# Fitting a nanobody to a helical patch on a YCII-related protein

How do you cover a greasy patch that has charges mixed into it? On this YCII-related domain-containing protein from Spirosoma, a mostly helical surface sets methionine, proline and phenylalanine beside arginine and aspartate. A binder has to bury the hydrophobic groups without stranding the charged ones. All structures and binding changes here are computational predictions, not experimental observations.

Target sequence: MQYIIHAYDHTDPDALDRRMAARPAHFTYVSQLKEKGQFLLGGALLDPAGKMIGSMLMLNMETEDQLNEYLKNDPYIVQGVWDTIDVKPFRQANV

Starting nanobody: EVQLVESGGGLVQAGGSLRLSCVASGIDLDGDEMAWYRQPPGNERDWVATIELGDPIIADSVKGRFTVSRDNAKNTLYLQMNSLEPEDTATYYCWDFEPLIWGQGTLVTVSS

Computed backbone of the complex, before any changes:
């Protein structure tokens, strides 16, 4: 099952520092998921001035347990980068 | 082989300046996201500064004292550190986004 994640960072003055501190670990973790076929696409959500304010990810999880493991271990979750996390089942258009 | 090699660390008196260099080999740095991180003795690695296509982003703790720049012709990232304080003592690491790679670090010691 594919899932799409929209996550938004906290809005306090230190929010960007927390993202940047966690960013190398997040990319290492996501690269491991990519090797397992569990990460398809992702990137930073930007405000109109180009500042990073959140993330979008498209995941491919065979089981709900794999999704739950992701939600426990992403460095952006563990290190408190993301405030809100929206997860939806997703079907990519064939175009 | 892709490598990042930091240099320019050393012992400096408080109030002094140092310029760190990170030379990349096996990759073209033009347009890539690069950053400086530092690890104080016995502590976790902290973010210092990031450069990409736009203006550099500097951590609030060093804003006004540190600047980051890149020389694409020399494939080198720089960190200019001014008005150094004992709290700036750390191993400084260069990091590259693509490929995901760290340098081995250069030690900066600031004495009072």
């Amino acid at each position: 099952m594919q899932y799409i994640i929209h996550a938004y960072d906290h809005t306090d003055p230190d929010a960007l520092d927390r993202r940047m501190a966690a960013r190398p670990a997040h990319f290492t973790y996501v690269s491991q998921l990519k090797e397992k076929g569990q990460f398809l696409l992702g990137g930073a959500l930007l405000d109109p001035a180009g500042k990073m304010i959140g993330s979008m990810l498209m995941l491919n999880m065979e089981t709900e347990d794999q999704l739950n493991e992701y939600l426990k271990n992403d460095p952006y979750i563990v290190q408190g980068v993301w405030d809100t996390i929206d997860v939806k089942p997703f079907r990519q258009a064939n175009v | 082989e892709v490598q990042l090699v930091e240099s320019g660390g050393g012992l400096v008196q408080a109030g002094g300046s140092l310029r760190l260099s990170c030379v990349a080999s096996g990759i073209d740095l033009d347009g890539d996201e690069m950053a400086w991180y530092r690890q104080p003795p016995g502590n976790e690695r902290d973010w210092v500064a990031t450069i990409e296509l736009g203006d550099p982003i500097i951590a609030d703790s060093v804003k006004g004292r540190f600047t980051v720049s890149r020389d694409n012709a020399k494939n080198t990232l720089y960190l200019q550190m001014n008005s150094l304080e004992p709290e700036d003592t750390a191993t400084y690491y260069c990091w590259d986004f693509e490929p995901l790679i760290w340098g081995q670090g250069t030690l900066v010691t600031v004495s009072s």

Numbering runs sequentially along each chain, with no antibody scheme. At the start, binder Glu33 in CDR1 forms a salt bridge with target Arg23. The CDR3 residues Trp95, Phe97 and Leu100 gather around target Phe27, while the binder's framework and Thr50 in CDR2 cover target Asp17, Met20 and Pro24. Every mutation is in the binder, and each mutant is built on the running best and compared with it.

## CDR3 and the surface around target Phe27

With E52D, D55G and L100P, predicted binding improves. Leu100 reaches only target Phe27, whereas proline also lies against Thr28 and Ser31. Its compact ring may suit this helix face while stiffening the loop. In CDR2, Asp52 just grazes target Met52, and position 55 makes no lasting contact. Binder Asp60 also no longer sits near the like-charged target Asp17, so the credit cannot be assigned to one change. This mutant becomes the running best.

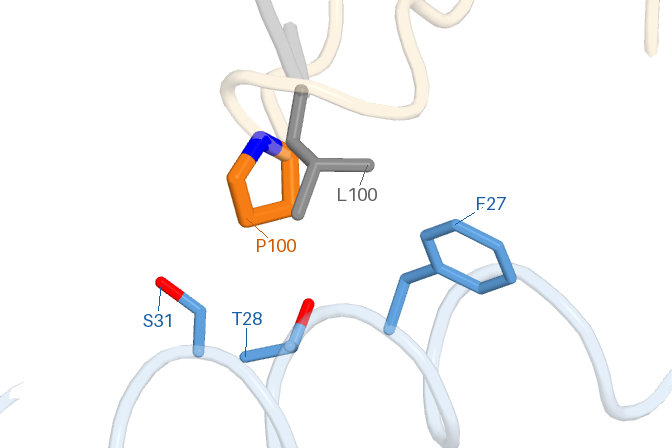
L100P beside target Phe27, Thr28 and Ser31, with the old side chain gray, the new one orange and target residues blue. Here and below, any dashes link polar atoms that lie close in one sampled model; a bond that most other predictions lack is treated as absent in the text.

Once F97L, E98G and P100Y go in, binding is expected to decrease. Phe97 spans target Arg23, Pro24 and Phe27, but leucine keeps only Phe27. Tyr100 gives up target Thr28, and Gly98 loses a faint contact with target Lys34. Poorer coverage by CDR3 is one possible cause, and the mutations are dropped.

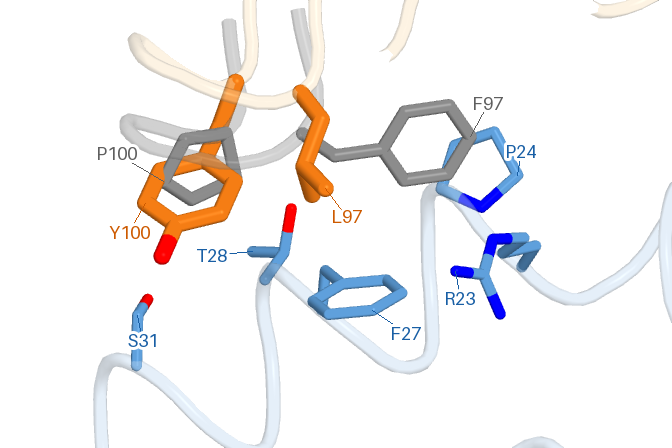
P100Y and F97L near target Arg23, Pro24, Phe27, Thr28 and Ser31.

Put simply, E33Y, T50L and P100F are predicted to make the binder stick far less tightly. No reliable bound structure emerges, so the new contacts are unknown. Tyrosine cannot replace the charge that Glu33 offers target Arg23, and the larger residues at 50 and 100 might crowd target Met20 and Phe27.

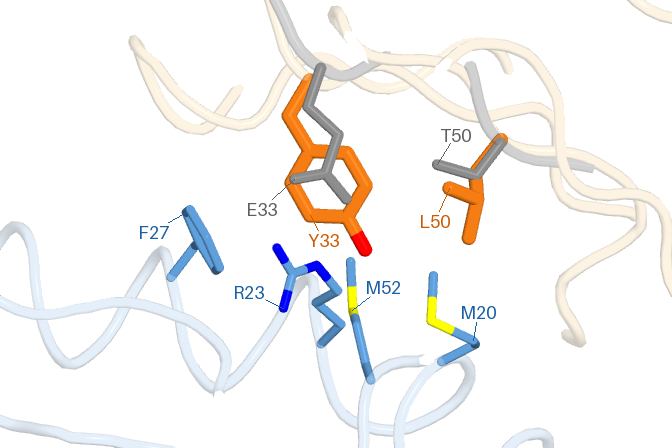
E33Y and T50L laid onto the earlier design's pose, with target Met20, Arg23, Phe27 and Met52.

For L29I, G54N and P100I, the predicted call is essentially no change. Positions 29 and 54 stay clear of the target. Ile100 holds target Phe27 but not Thr28 or Ser31. Meanwhile, binder Trp95 picks up Phe27 and binder Phe97 lets go of Arg23. Proline's wider coverage is evidently dispensable in this combination, but the running best stays.

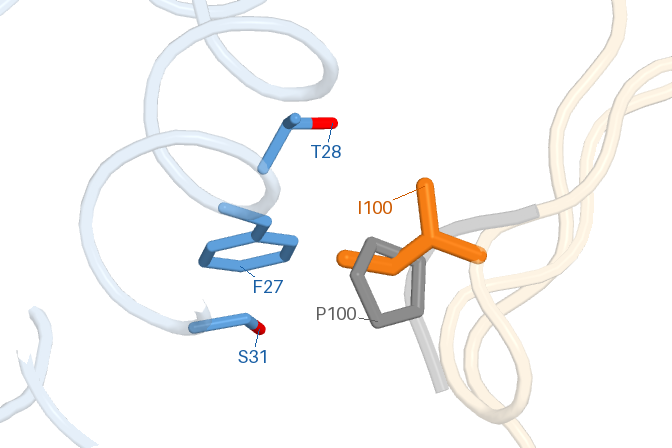
P100I against target Phe27, Thr28 and Ser31.

Next come D28T, D32Y and F97G, and modelled affinity improves. Neither CDR1 position touches the target steadily, although the mutations remove negative charge. Gly97 gives up the ring's packing and only brushes target Phe27. In exchange, binder Glu33 now packs along Arg23 as well as pairing with it, and binder Trp95 settles on Phe27. Removing the ring may let these neighbors seat better, though F97G is not tested alone. All three are carried forward.

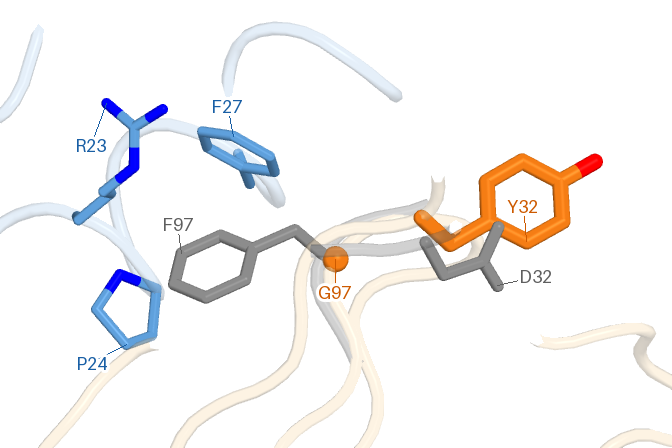
F97G and D32Y, with target Arg23, Pro24 and Phe27.

What D52L, A59R and W95S do to predicted binding is reduce it sharply, leaving no dependable pose. In the running best, the CDR2 residues Asp52 and Ala59 only skim target Met52 and Asp17, while Trp95 covers target Pro24 and Phe27. Serine is far too small to replace an indole ring, which makes W95S the natural suspect.

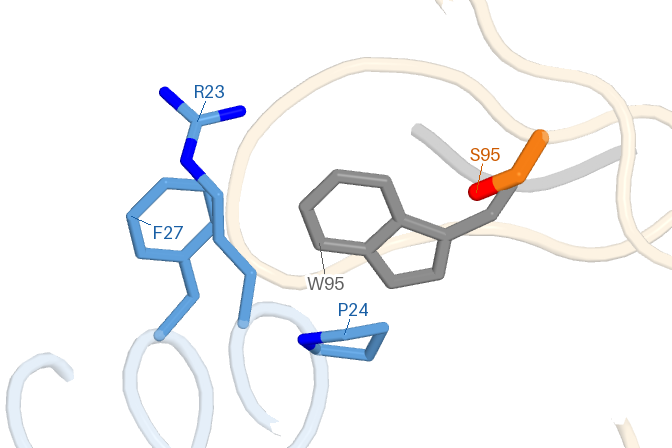
W95S near target Arg23, Pro24 and Phe27.

## CDR1 and target Arg23

With E33Y, I57M and G97R, predicted binding weakens greatly, and the model cannot place the binder with confidence. Arg23 on the target loses its acidic partner, and Arg97 could bring a repelling positive charge close by. The effect of replacing Ile57, a CDR2 residue that lightly touches target Leu16 and Met52, cannot be separated out.

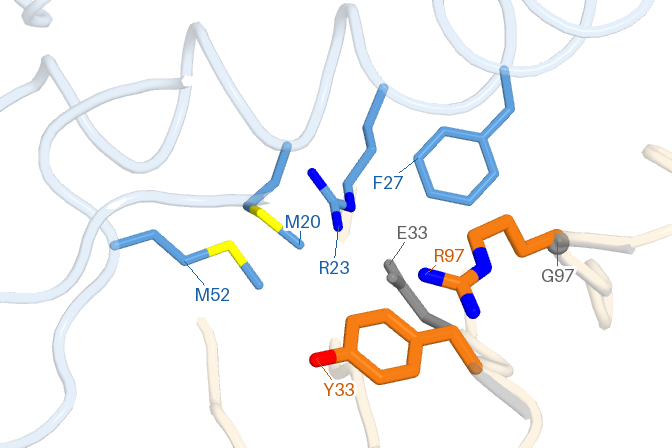
E33Y and G97R laid onto the earlier design's pose, with target Met20, Arg23, Phe27 and Met52.

Once E33F, T50V and I57K are combined, binding is expected to fall steeply. Phe33 packs against target Met20, Arg23 and Met52, Val50 keeps Met20, and Lys57 leans on target Leu16. Binder Trp47 even gains a hydrogen bond to Asp17. But the salt bridge is gone, and binder Pro100 slips off Ser31. Extra packing apparently does not pay for those losses.

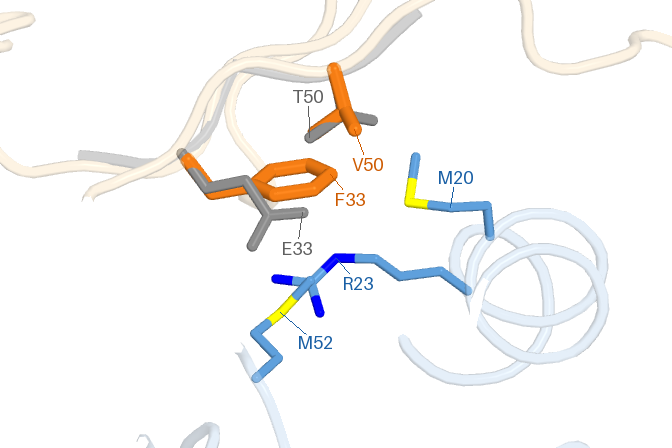
E33F and T50V with target Met20, Arg23 and Met52, the old binder laid onto the new pose.

In short, E33D, G97Y and P100D should make the binder hold on much more weakly, according to the model, which finds no trustworthy pose. Asp33 keeps the charge but shortens the reach toward target Arg23. Tyr97 restores bulk and Asp100 adds charge, both beside the nonpolar target Phe27. Any of these could be responsible.

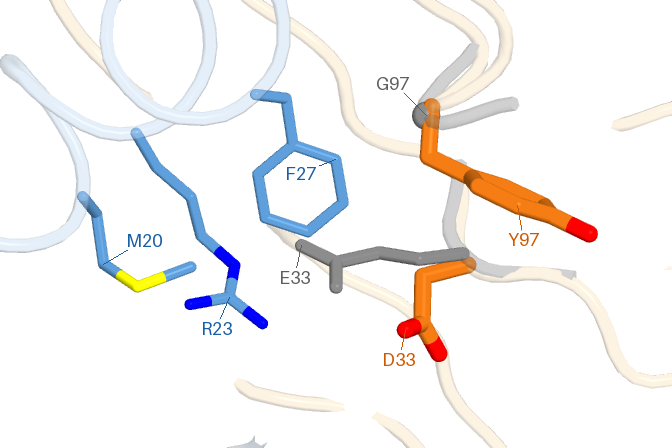
E33D and G97Y laid onto the earlier design's pose, with target Met20, Arg23 and Phe27.

For E33A with G97F, the predicted call is much weaker binding. Alanine scarcely reaches target Arg23 and cannot pair with it. The restored Phe97 packs against target Phe27, but binder Pro100 loses Ser31. The missing salt bridge is a likely cost, though the ring may contribute too.

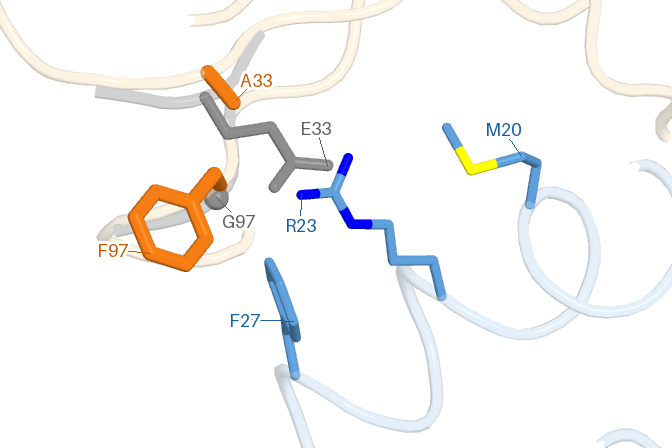
E33A and G97F beside target Met20, Arg23 and Phe27.

With E33D and D52T, computed affinity is far worse. This is instructive because Asp33 still forms the salt bridge, although it no longer packs along target Arg23. Thr52 loses the light touch on target Met52. Further away, binder Pro100 leaves Phe27 and Thr28, binder Glu98 loses a salt bridge to Lys34, and binder Asp60 approaches the target's acidic Asp14 and Asp17. The shorter side chain may keep its ion pair only by shifting the whole binder, though D52T could share the blame.

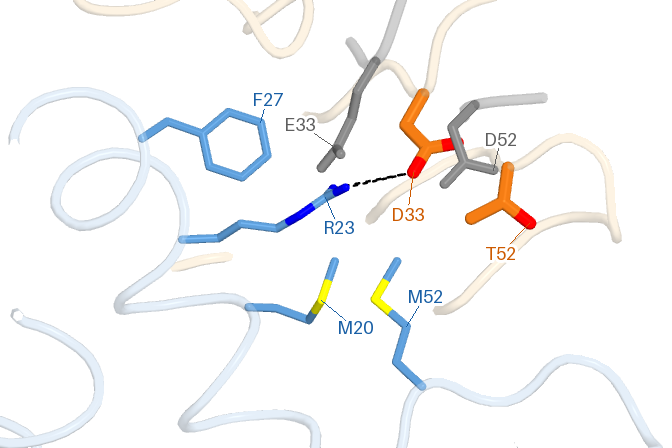
E33D and D52T with target Met20, Arg23, Phe27 and Met52.

## The outer positions of CDR1 and CDR3

The predicted effect of L29S and E98D is to improve binding. Position 29 has no stable target contact as either residue, and shortening Glu98 to aspartate removes its salt bridge with target Lys34. The contacts do not explain the gain, but that ion pair seems expendable. This mutant is the new running best.

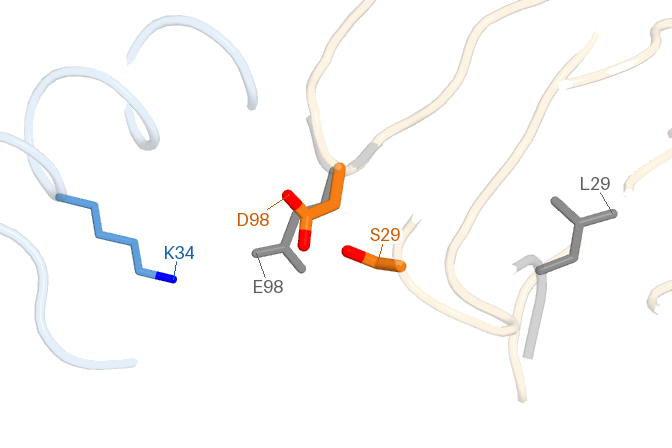
E98D and L29S, shown with target Lys34.

With A59Y and P100E, modelled binding drops heavily. Tyr59 packs against target Asp17, which alanine only grazes. Glu100, however, abandons target Phe27, Thr28 and Ser31, and binder Pro99 moves onto Phe27 and Thr28 instead. A carboxylate is costly to bury against an aromatic ring, which may explain the rearrangement.

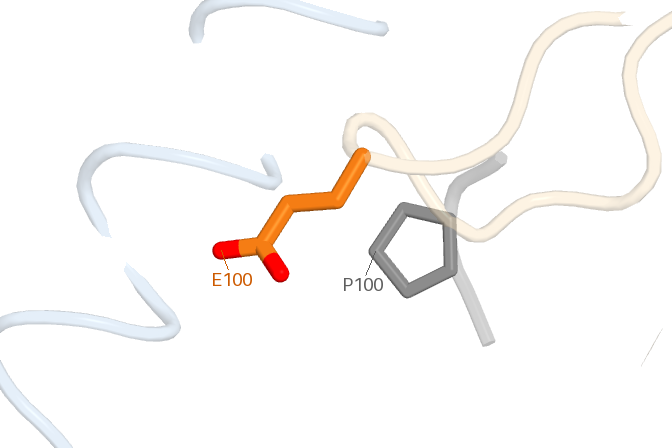
P100E with the old binder laid onto the new pose and no target residue close enough to draw.

Once P56T, I57L and G97F are introduced, binding is expected to decrease a great deal. Position 56 remains out of contact, and Leu57 keeps a slight touch on target Leu16 but loses Met52. Phe97 packs against target Phe27 while binder Pro100 loses Thr28. As in the earlier G97F mutant, filling this space seems to cost proline part of its seat.

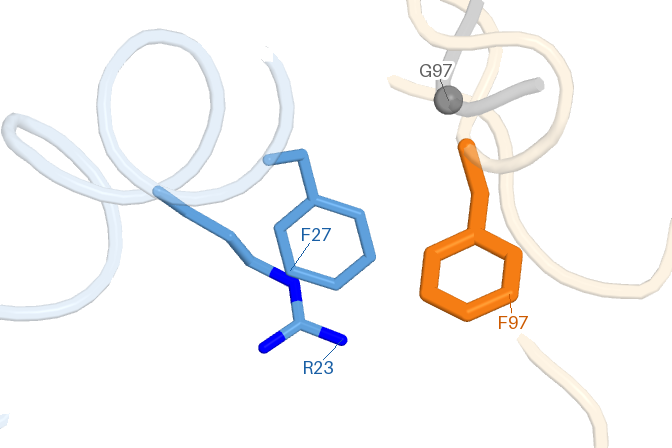
G97F next to target Arg23 and Phe27.

Put simply, I57V, G97V and P100M are predicted to loosen the binder's grip considerably. Val57 also loses target Met52. Val97 and Met100 both meet target Phe27, but methionine leaves Thr28 and Ser31 uncovered. Adding hydrophobic groups around Phe27 does not appear to be enough.

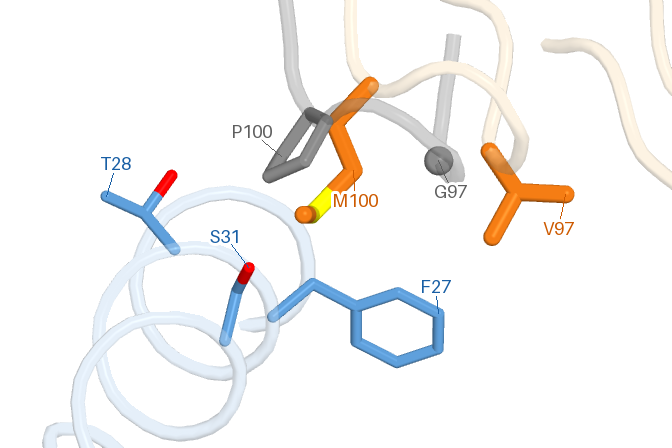
P100M and G97V with target Phe27, Thr28 and Ser31.

For S29I, D30E and P100I, the prediction is a large loss of binding. The CDR1 positions have no steady contacts before or after. Ile100 now only grazes target Thr28 and misses Phe27, which it held in the earlier P100I mutant. Its fit may depend on the surrounding loop, which now carries Gly97 and Asp98, although indirect CDR1 effects cannot be excluded.

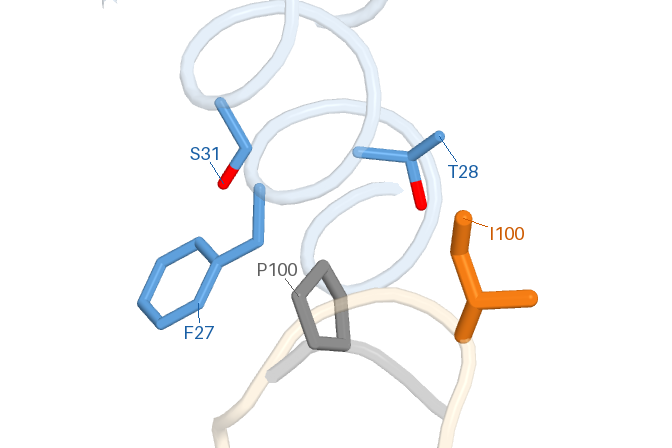
P100I near target Phe27, Thr28 and Ser31.

## Binder position 57 and the center of the interface

With I57M and W95L, predicted affinity is much worse, and no convincing complex forms. Leucine keeps position 95 hydrophobic but lacks the broad, flat face that tryptophan lays over target Pro24 and Phe27. That seems a bigger change than replacing Ile57 at the rim, though neither is isolated.

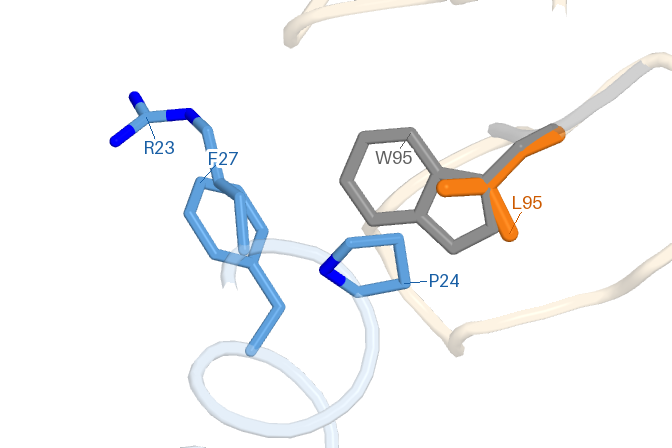
W95L laid onto the earlier design's pose, with target Arg23, Pro24 and Phe27.

What I57F, A59V and W95M do to computed binding is cut it severely. Phe57 trades target Leu16 and Met52 for Lys51, and Val59 still only skims target Asp17. Met95 makes no lasting contact, while binder Glu33 stops packing along Arg23 and binder Pro100 loses Thr28. This suggests that tryptophan also helps hold its neighbors in place.

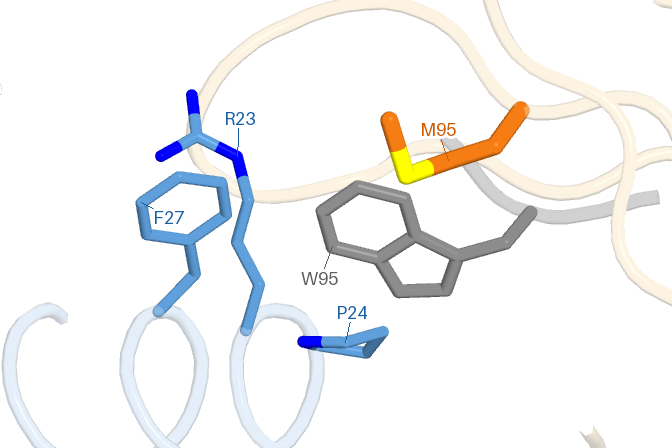
W95M beside target Arg23, Pro24 and Phe27.

With I57L and G97E, predicted binding weakens. Leu57 loses its hold on target Leu16 and Met52. Glu97 lies against target Phe27, with no salt bridge to the nearby Arg23, and binder Pro100 again loses Thr28. The added side chain may be displacing the loop, and the running best stands.

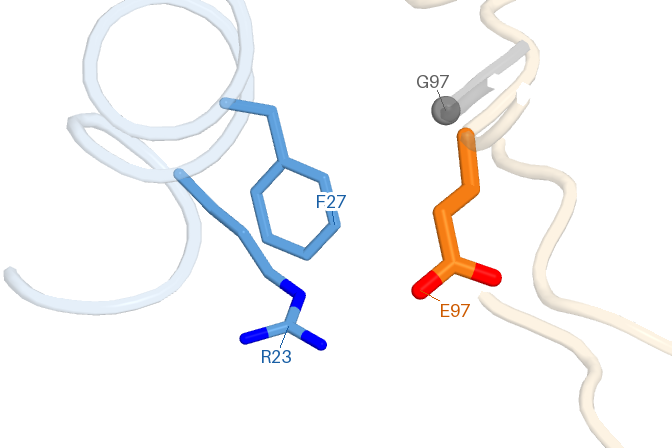
G97E with target Arg23 and Phe27.

## What this target wants from a binder

The best design overall carries D28T, L29S, D32Y, E52D, D55G, F97G, E98D and L100P. It is predicted to bind far better than the starting nanobody, with a confidently modelled interface.

Final sequence: EVQLVESGGGLVQAGGSLRLSCVASGITSDGYEMAWYRQPPGNERDWVATIDLGGPIIADSVKGRFTVSRDNAKNTLYLQMNSLEPEDTATYYCWDGDPPIWGQGTLVTVSS

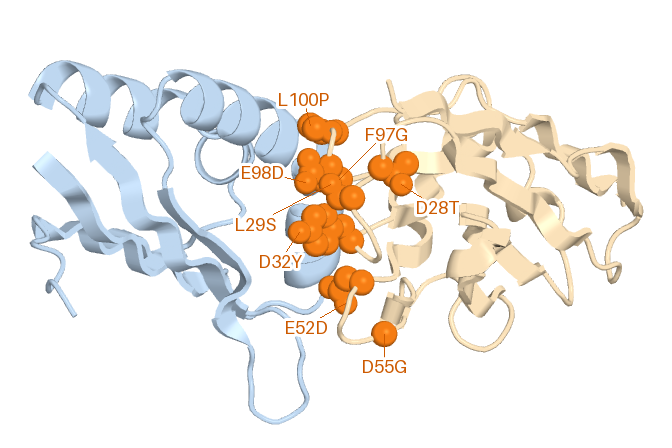
The final complex, with the target pale blue, the binder pale orange and side chains that differ from the start as orange spheres.

The predictions favor glutamate at binder position 33, long enough to both pair with target Arg23 and pack along it, and tryptophan at 95 to cover target Pro24 and Phe27. Every mutant replacing either is predicted to bind far worse, although each also carries other mutations. Beside them, the favored combination is glycine at 97 and a compact proline at 100, spanning target Phe27, Thr28 and Ser31.

The rest of the modelled interface is retained from the start. Binder Tyr37 hydrogen-bonds to the backbone of target Met20 and joins binder Trp102 on Pro24, while binder Trp47 covers Asp17 and Met20. These framework aromatics are never varied. Binder Thr50 also rests on Met20, and no mutant replacing it or Ile57 comes out ahead.

The predictions argue against acidic or aromatic residues at 100, against refilling position 97, and against poses that bring binder Asp60 near the target's aspartates. They also warn against trading the Arg23 pairing for extra hydrophobic contact, whereas the outer salt bridge to target Lys34 can be given up.